# Reading a nanobody interface on a BD-FAE-like protein

The target is a BD-FAE-like domain-containing protein from Micrococcales. Its binding site is built mostly from loops, with some helix and strand, and mixes aromatic side chains with aspartates and arginines.

Target sequence: MTDLLDLVAREPDAVLRYGAAPQQIADRYAARPPGRGPVVLVHGGFWRARWDRTHLRPLAAALADRGYDVLLPEYRRVGDPGGGWPGTGADVVALVAALPALVGAAPRTTLVGHSAGGHLALWSQAAHPSPHIGAVVALAGVADLRAAADLHLSDDAVLELLGDHPLAPADPLQLPAPPMPVTLMHGTDDSDVPPALGRAYAARHPRARLIELAGTDHFDLVDPRTPAFDTLLTLLP

Starting nanobody sequence: QLQLVESGGGLVQAGGSMRLSCAASRNIRRYLMGWHRQAPGKQRELVAKIFLTAKDEADSVKGRFTISRDNTKNTVYLQMNSLKVEDTAVYYCAAAPYSSSDTYWGQGTQVTVSS

Backbone model:
């Protein structure tokens, strides 16, 4: 296959609704073959409406082809009515609360978040832990919001997210660790979210596991054709 | 500063095909690339977008238009098939970097579909 032939994700098997807003939906990729646990995959894009869930559809389909029942939610983002803080975080909490209705009561779900979605995955389970979540995996997660704000990441995306809301309650670094196992994966060549944010989180929360992948950038972590996909599979049941 | 140059527009009969190209002045691998169009008297609307390996086309053109990219040539394409008079518009290439709120726009290329 040439570089001109993009990896085209198959269409989701269903689109499920977890609330009344247009963004309160999730793509479902049913496990093929069945038998592994559910995965929720939370997309990034610095919390902005221009970045929707669709760029993670190839990863969701690849996980489903390995036997995981995958939900790929959308959520209200900066620019959407009701998006920004706290609405953006509240949507992830609402999606997790709806899991029994969406995927059944058990087994326990792995919550996987990329970039800004890694922030939301970590934050949601630190602030609103759920018995439905068995593990959190942050892929290049924005785990240290104070540092992200001080670095002016993505044209001050943290300030844009929070508006007048205080930073500390939204910051996974400053919150107590979630009660379930947490793993951070980060590429050493990541120029969008510095690996230092993951290192700071792991230093503050020593029960969290940090896996750094050499020569790996921000998007290699979510490309199922790279070695990062094999590493991610080791973190799932 | 990213520069975008569209080409390939022109006059085409309904039912025909046309391919638009958008040449970027630097590597576009990490950009959300899109095609937008603006018909006379209407607002600019997204037609198709591509990021990494994922692509999506608007419902109004799905099945008829296909976005693709060649990262080695820093070029994005819009293949337009089964063209309708209602597809008449100026077509703009857009690029949005992941780590920014910016959007870079081309100058546009006119597509006119005659009955």
């Amino acid at each position: 296959m040439t570089d001109l032939l993009d990896l085209v994700a198959r269409e989701p098997d269903a689109v499920l609704r977890y609330g009344a807003a247009p963004q309160q939906i999730a793509d479902r990729y049913a496990a093929r073959p069945p038998g592994r646990g559910p995965v929720v995959l939370v997309h990034g894009g610095f919390w902005r409406a221009r970045w929707d869930r669709t760029h993670l559809r190839p990863l969701a389909a690849a996980l489903a082809d390995r036997g995981y029942d995958v939900l790929l939610p959308e959520y209200r983002r900066v620019g959407d009515p009701g998006g920004g803080w706290p609405g953006t975080g509240a949507d992830v909490v609402a999606l997790v609360a709806a899991l029994p209705a969406l995927v059944g009561a058990a087994p326990r779900t792995t919550l996987v978040g990329h970039s800004a979605g890694g922030h939301l995955a970590l934050w949601s389970q630190a602030a609103h832990p759920s018995p439905h979540i068995g593990a959190v995996v942050a892929l290049a997660g924005v785990a240290d919001l104070r540092a992200a704000a001080d670095l002016h990441l993505s044209d001050d995306a943290v300030l844009e997210l929070l508006g007048d809301h205080p930073l500390a309650p939204a910051d996974p670094l400053q919150l107590p660790a979630p009660p379930m196992p947490v793993t951070l994966m980060h590429g050493t060549d990541d120029s969008d979210v510095p690996p230092a944010l993951g290192r700071a989180y792991a230093a503050r929360h020593p029960r969290a596991r940090l896996i750094e992948l050499a020569g790996t950038d921000h998007f290699d972590l979510v490309d199922p054709r790279t070695p990062a996909f094999d590493t991610l599979l080791t973190l799932l049941p | 500063q990213l520069q975008l140059v569209e080409s390939g527009g022109g006059l085409v009969q309904a039912g025909g095909s046309m391919r638009l190209s958008c040449a970027a002045s630097r590597n576009i691998r990490r950009y959300l690339m899109g095609w937008h169009r603006q018909a006379p008297g209407k607002q600019r609307e997204l037609v198709a977008k591509i990021f990494l390996t994922a692509k999506d086309e608007a419902d109004s053109v799905k099945g008829r238009f296909t976005i693709s990219r060649d990262n080695t040539k820093n070029t994005v394409y819009l293949q337009m098939n089964s063209l309708k008079v209602e597809d008449t518009a100026v077509y703009y290439c857009a690029a949005a970097p992941y780590s920014s709120s910016d959007t870079y726009w081309g100058q546009g290329t006119q597509v006119t579909v005659s009955s």

Residues are numbered sequentially along each chain, without an antibody numbering scheme, and CDR1, CDR2 and CDR3 are the nanobody's binding loops. All structures and binding effects here are computed predictions, and none is an experimental measurement.

Each variant makes a substitution in the binder and is compared with the reference, the best design up to that point. The starting nanobody is the first reference.

## Isoleucine in place of Leu32

Leu32, in CDR1, rests against the target's Trp51. What happens if its side chain keeps the same atoms but branches closer to the backbone?

Prediction: The variant is predicted to bind worse. Ile32 still meets Trp51, while in CDR3, Tyr98 gains a hydrogen bond to target His218 and Ser99 loses one to target Asp192. Isoleucine's shape may fit less comfortably, though the contacts give no clear cause.

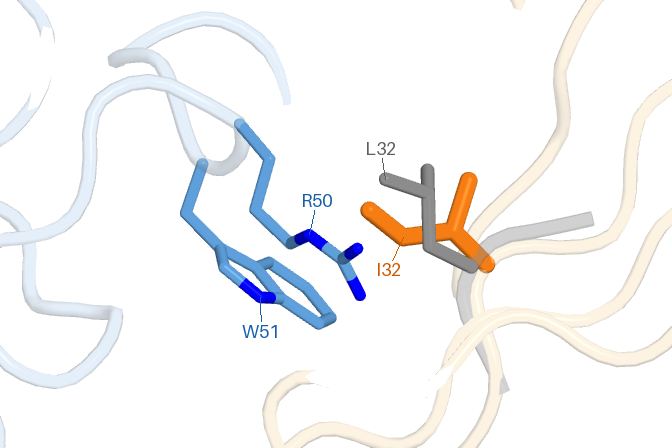
Isoleucine (orange) in place of Leu32 (gray), with target Arg50 and Trp51 in blue. Only one of the repeated predictions is pictured each time, with dashes for its possible hydrogen bonds; the text follows the consensus of the predictions, so the two can differ.

## Asparagine in place of Ser100

Ser100, in CDR3, hydrogen-bonds to the target's Asp155 and makes a backbone hydrogen bond with target Ser154. How does a longer polar side chain fare?

Prediction: Predicted binding is essentially unchanged, and serine stays. Asn100 keeps the backbone bond but drops the one to Asp155, and binder Ser99 loses its bond to target Asp192. These bonds may be worth little because water can replace them.

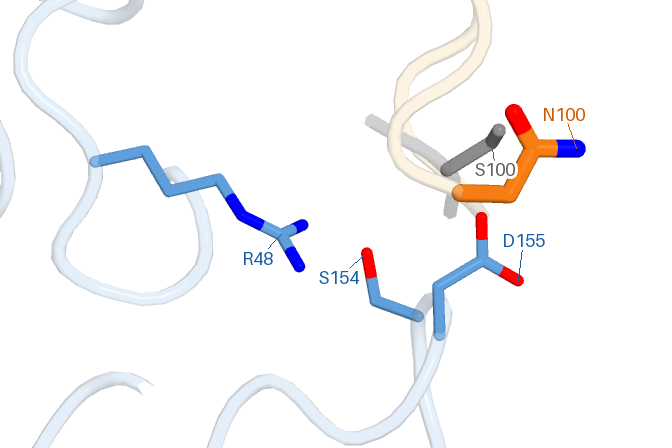
Asparagine in place of Ser100, with target Arg48, Ser154 and Asp155.

## Tyrosine in place of Arg30

Arg30, in CDR1, lies against the target's Phe219. What follows from trading its flexible, charged chain for an aromatic ring?

Prediction: Predicted binding is improved, and this variant becomes the reference. Tyr30 keeps the contact with Phe219 and adds a hydrogen bond to target Asp217. Tyrosine probably suits both neighbours, offering a flat face to the phenylalanine and a hydroxyl to the carboxylate.

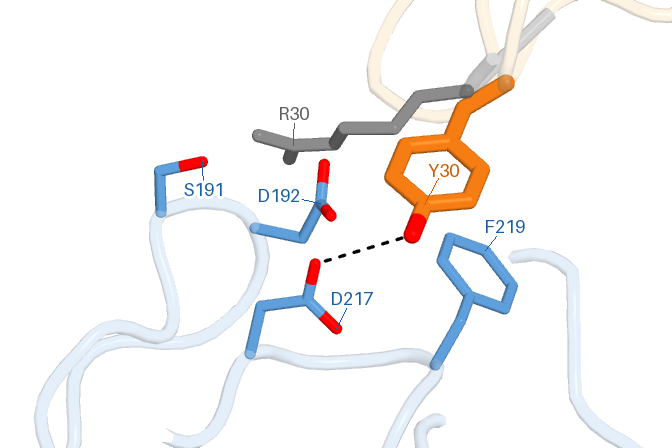
Tyrosine in place of Arg30, with target Asp217 and Phe219.

## Valine in place of Phe51

The binder's Phe51, in CDR2, sits among the target's Trp51, His55 and Phe219. What does a smaller hydrophobic residue do here?

Prediction: This variant is predicted to bind far worse. Val51 touches target Trp51 and His55 but no longer reaches Phe219. Binder Leu52, Thr53 and Arg69 also lose contacts near the target's N-terminus. Valine likely leaves a gap in the aromatic cluster, unsettling the surrounding interface.

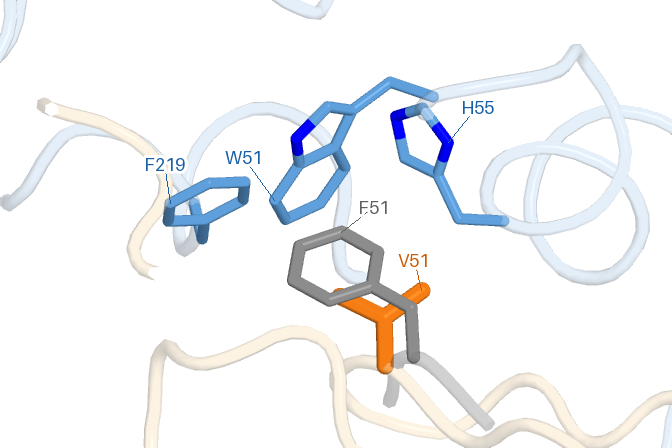
Valine in place of Phe51, with target Trp51, His55 and Phe219.

## Leucine in place of Tyr98

Tyr98, in CDR3, nestles among the target's Gly45, Phe46, Trp51, Asp192, His218 and Phe219, hydrogen-bonding to target Ser115 and the Gly45 backbone. What is the effect of removing both ring and hydroxyl?

Prediction: Predicted binding is about the same, so the reference stands. Leu98 gives up those bonds and the His218 contact, retains the other packing, and gains a backbone hydrogen bond to target Ser154. Some contacts elsewhere also lapse. Filling this pocket with hydrophobic surface seems to matter more than the hydroxyl's bonds.

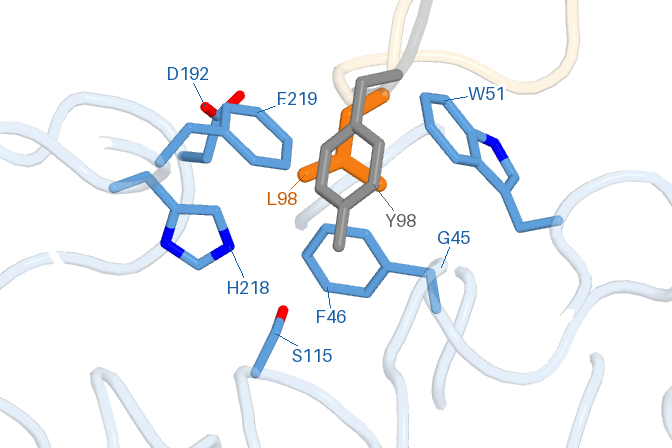
Leucine in place of Tyr98, with target Phe46, Trp51, Ser115 and His218.

## Tyrosine in place of Phe51

The ring of binder Phe51 contacts target Trp51, His55 and Phe219. What if that ring acquires a hydroxyl?

Prediction: Predicted binding is sharply reduced. Tyr51 touches the same residues, while binder Asn71 parts from target Leu5 and binder Ser99 loses its bond to target Asp192. These changes hardly explain so large a drop. One possibility is that the hydroxyl is buried without a hydrogen-bond partner.

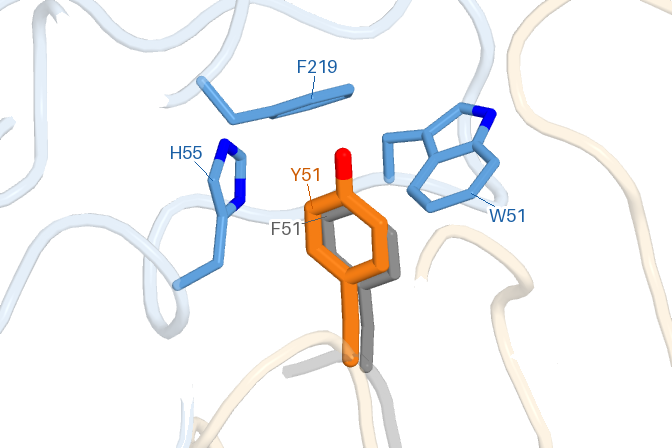
Tyrosine in place of Phe51, with target Trp51, His55 and Phe219.

## Tyrosine in place of Leu52

In the reference, Leu52 of CDR2 leans on the target's Leu4, Leu5 and His55. How does a larger, aromatic side chain compare?

Prediction: The variant is predicted to bind worse. Tyr52 only grazes the target, around Leu7, His55, Phe219 and Val222 to Pro224, and binder Ser100 loses its bond to target Asp155. The rigid ring apparently cannot settle where leucine does.

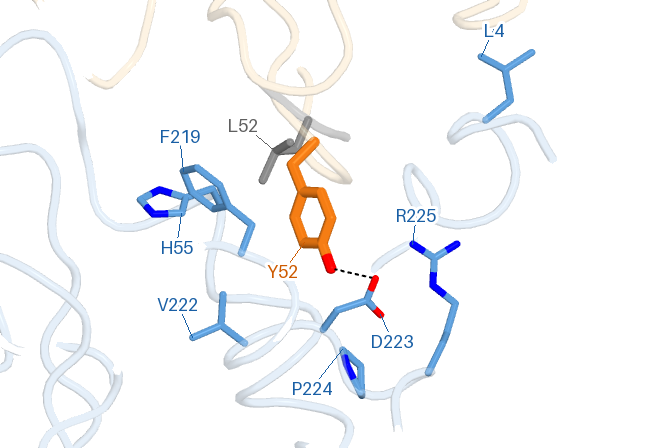
Tyrosine in place of Leu52, with target Leu4, His55, Phe219 and Pro224.

## Histidine in place of Ser99

Ser99, in CDR3, forms a hydrogen bond with the target's Asp192. What comes of exchanging its hydroxyl for an imidazole ring?

Prediction: Predicted binding holds roughly level, and serine is retained. His99 makes only glancing contact with target Ser154, Asp155 and Asp192, and neighbouring Ser100 loses its bond to Asp155. This suggests that the interface depends little on the Ser99 hydrogen bond.

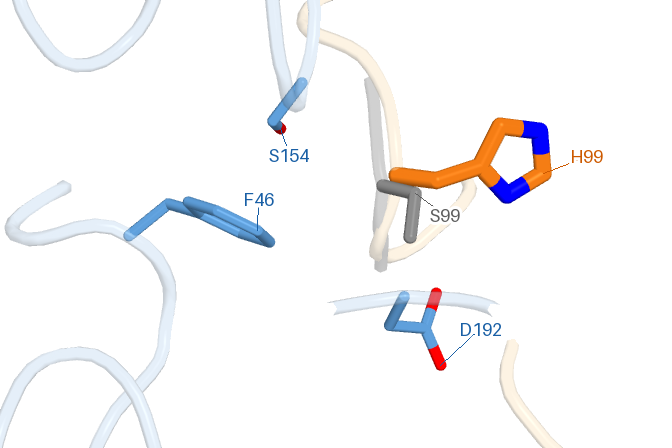
Histidine in place of Ser99, with target Phe46, Ser154 and Asp192.

## Tyrosine in place of Ser101

Ser101, in CDR3, holds the target's Asp155 through both backbone and side-chain hydrogen bonds. What happens when its hydroxyl moves to the end of a ring?

Prediction: Predicted binding is reduced. Tyr101 keeps the backbone bond, lies against target Arg48, Asp155 and Glu160, and hydrogen-bonds to Glu160. However, binder Ser99 and Ser100 lose their bonds to target Asp192, Ser154 and Asp155. Making room for the ring may shift the loop, costing more than the new contacts return.

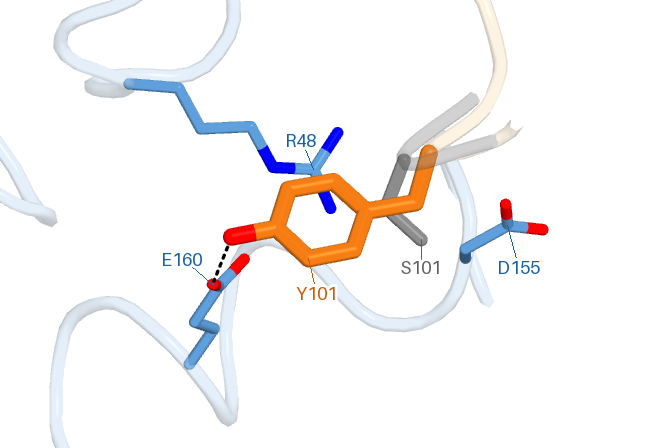
Tyrosine in place of Ser101, with target Arg48, Asp155 and Glu160.

## Asparagine in place of Ala54

The binder's Ala54, in CDR2, tucks against the target's Thr54 and His55. How does an amide side chain compare with a methyl group?

Prediction: This design is predicted to bind worse. Asn54 still touches target Thr54 and hydrogen-bonds to its backbone, but loses His55. The new bond probably fails to repay the lost packing and the cost of stripping water from the amide.

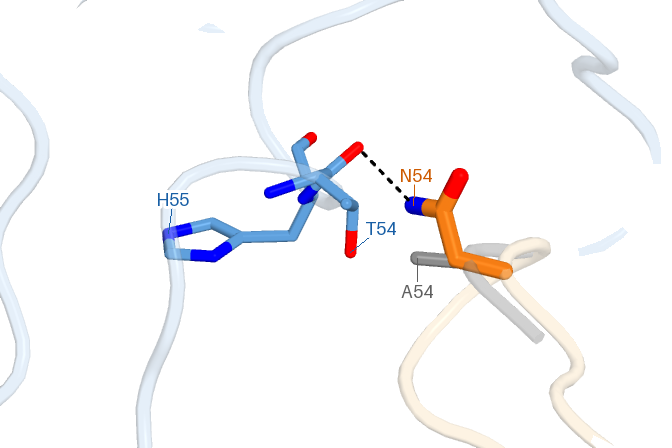
Asparagine in place of Ala54, with target Thr54 and His55.

## Tryptophan in place of Tyr98

Binder Tyr98 occupies the pocket that includes target Phe46, Trp51, His218 and Phe219, bonding to target Gly45 and Ser115. What does a larger ring system do there?

Prediction: The variant is predicted to bind better and becomes the reference, carrying Tyr30 along. Trp98 keeps all of tyrosine's packing partners, adds target Gly44 and His55, and exchanges the old hydrogen bonds for one to His218. Since leucine roughly matches tyrosine, the gain plausibly comes from filling the pocket more completely, perhaps helped by the new bond.

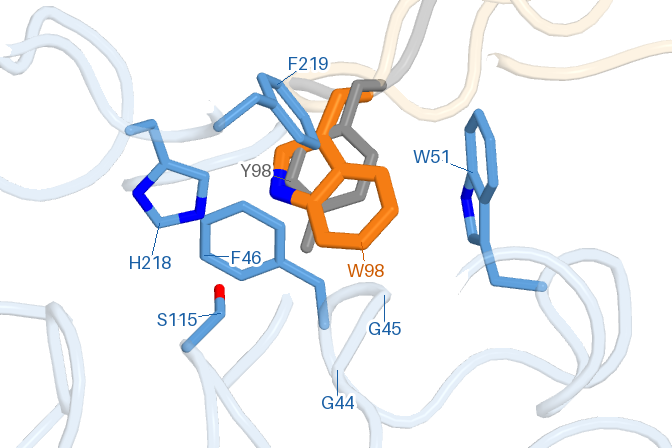
Tryptophan in place of Tyr98, with target Gly44, Phe46, Trp51 and His218.

## Asparagine in place of Ser101

Binder Ser101 still bonds to target Asp155 through its backbone and side chain. What is the effect of a modestly larger polar residue?

Prediction: Predicted binding is practically unchanged, and the reference keeps serine. Asn101 preserves the backbone bond and rests against target Arg48 and Asp155, while binder Ser100 loses its bond to Asp155. Asparagine appears small enough for the loop to accommodate.

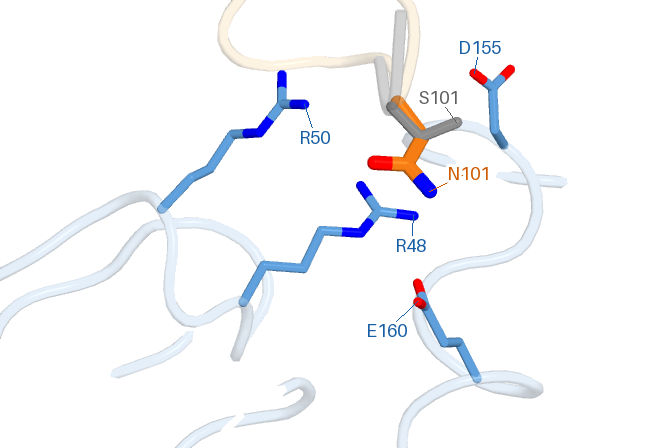
Asparagine in place of Ser101, with target Arg48 and Asp155.

## Tryptophan in place of Ser101

Consider the same CDR3 serine and its bonds to target Asp155. How does the largest side chain fare in its place?

Prediction: Predicted binding is reduced. Trp101 leaves Asp155 for target Arg48, Arg50 and Glu160, hydrogen-bonding to the latter two. Binder Ser99 takes over from Ser100 in bonding to target Ser154, binder Trp98 loses its bond to target His218, and binder Arg29 loses a salt bridge to target Asp3. As with tyrosine, bulk seems to displace the loop.

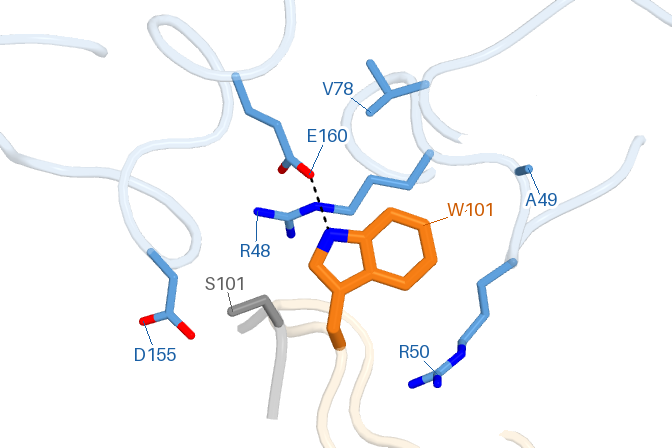
Tryptophan in place of Ser101, with target Arg48, Arg50, Asp155 and Glu160.

## Glycine in place of Phe51

Binder Phe51 spans the target's Trp51, His55 and Phe219. What happens with no side chain at this position?

Prediction: The variant is predicted to bind far worse. No reliable bound arrangement emerges, so its contacts cannot be described. Glycine presumably empties the aromatic cluster and may also loosen CDR2.

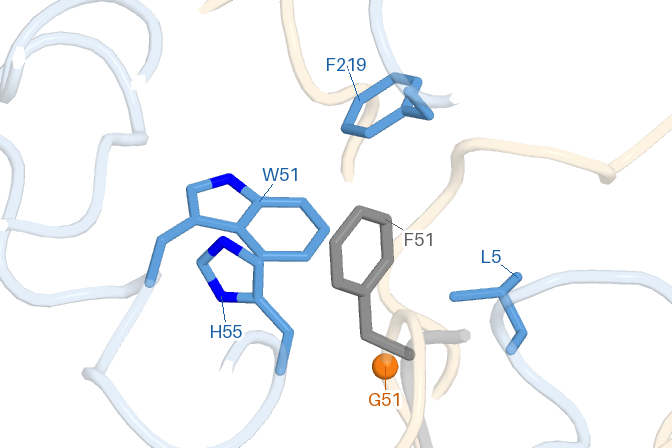
Glycine in place of Phe51, with target Leu5, Trp51, His55 and Phe219.

## Histidine in place of Ser99, alongside Trp98

Binder Ser99 still hydrogen-bonds to target Asp192, but now follows a tryptophan in CDR3. How does histidine behave in this setting?

Prediction: Again, predicted binding is about the same, and serine remains. His99 merely brushes target Ser154, Asp155 and Asp192, and binder Ser100 lets go of Asp155. The position seems to tolerate histidine with either aromatic neighbour.

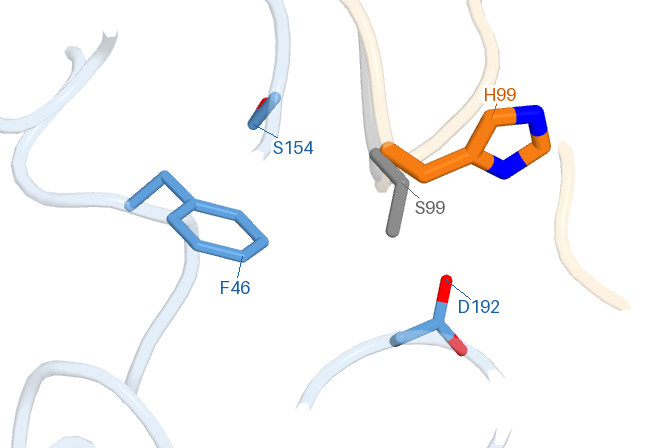
Histidine in place of Ser99, with target Phe46, Ser154 and Asp192.

## Tyrosine in place of Phe51, alongside Trp98

Binder Phe51 now shares its target partners, Trp51, His55 and Phe219, with the binder's Trp98. What does an added hydroxyl do in this context?

Prediction: Predicted binding is once more greatly reduced. Tyr51 keeps target Trp51 and His55 but loses Phe219, and binder Ser99 loses its bond to target Asp192. The earlier Tyr51 variant retains Phe219 and also drops steeply, so a poorly accommodated hydroxyl is the likelier common cause.

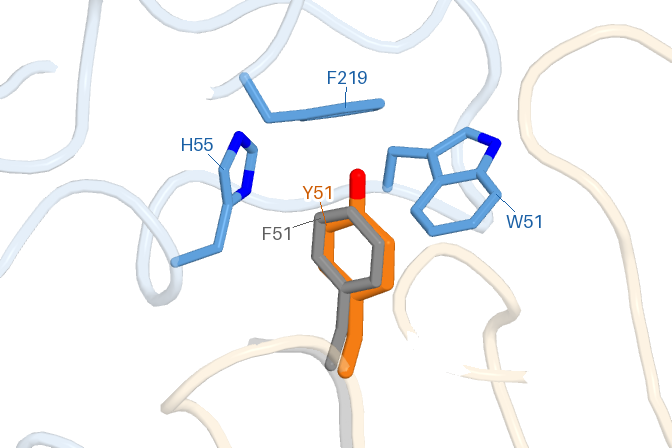
Tyrosine in place of Phe51, with target Trp51, His55 and Phe219.

## Glycine in place of Thr53

Thr53, in CDR2, touches the target's Leu5 and Leu7 and hydrogen-bonds to the Leu7 backbone. What follows from removing its side chain?

Prediction: Predicted binding is improved, and Gly53 joins the reference. Threonine's contacts give way to a backbone hydrogen bond with target Asp6. Glycine's small size and backbone freedom may let the loop sit more comfortably against the target's N-terminal stretch.

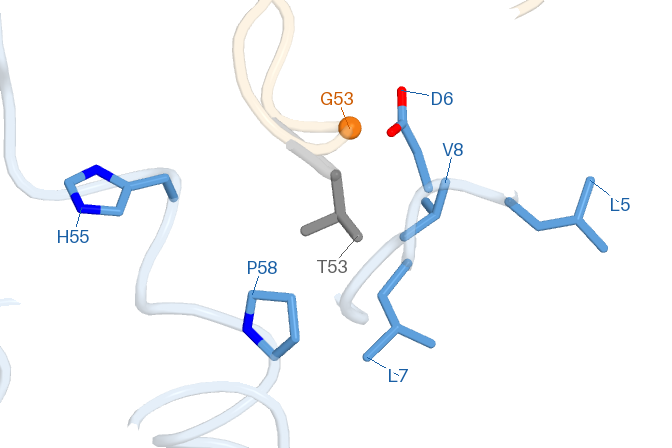
Glycine in place of Thr53, with target Leu5, Asp6 and Leu7.

## The design with Tyr30, Gly53 and Trp98

The best design of the series carries tyrosine in place of Arg30, glycine in place of Thr53 and tryptophan in place of Tyr98. It is predicted to bind far better than the starting nanobody, and its interface is modelled with confidence.

Final sequence: QLQLVESGGGLVQAGGSMRLSCAASRNIRYYLMGWHRQAPGKQRELVAKIFLGAKDEADSVKGRFTISRDNTKNTVYLQMNSLKVEDTAVYYCAAAPWSSSDTYWGQGTQVTVSS

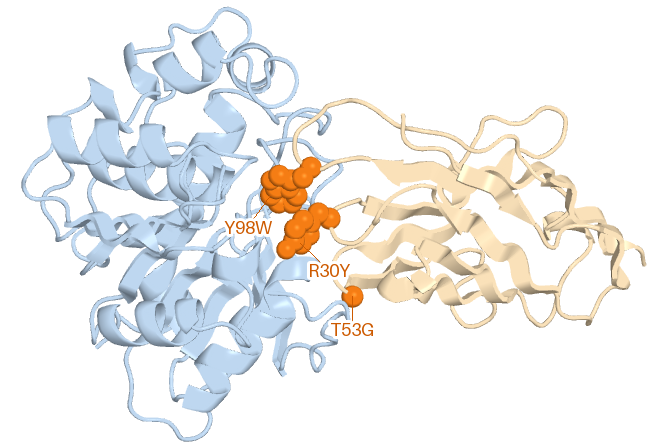
The whole final complex, with the target pale blue, the binder pale orange and the side chains that differ from the start as orange spheres.

## What this target wants from a binder

The predictions favor aromatic residues against the target's Phe46, Trp51, His55, His218 and Phe219. On the binder, that means tryptophan at 98 to fill the pocket, tyrosine at 30 to reach both Phe219 and Asp217 of the target, and phenylalanine at 51. Position 51 is the most demanding of those tested, as valine, glycine and even tyrosine all greatly reduce predicted binding.

Around this core, the predictions favor leucine at binder positions 32 and 52, glycine at 53 and alanine at 54. Small polar residues suit 99 to 101, with histidine tolerated at 99 and asparagine at 100 or 101. In the final model, binder Arg29, Lys49 and Arg69 form salt bridges with target Asp223, Asp52 and Asp6, respectively, though no variant tests them directly.

Besides those replacements for Phe51, the substitutions to avoid on this computed evidence are isoleucine at 32, tyrosine at 52, asparagine at 54 and bulky aromatics at 101. Large rings are favored where the target's aromatic cluster can receive them, and compact side chains in the loop positions alongside.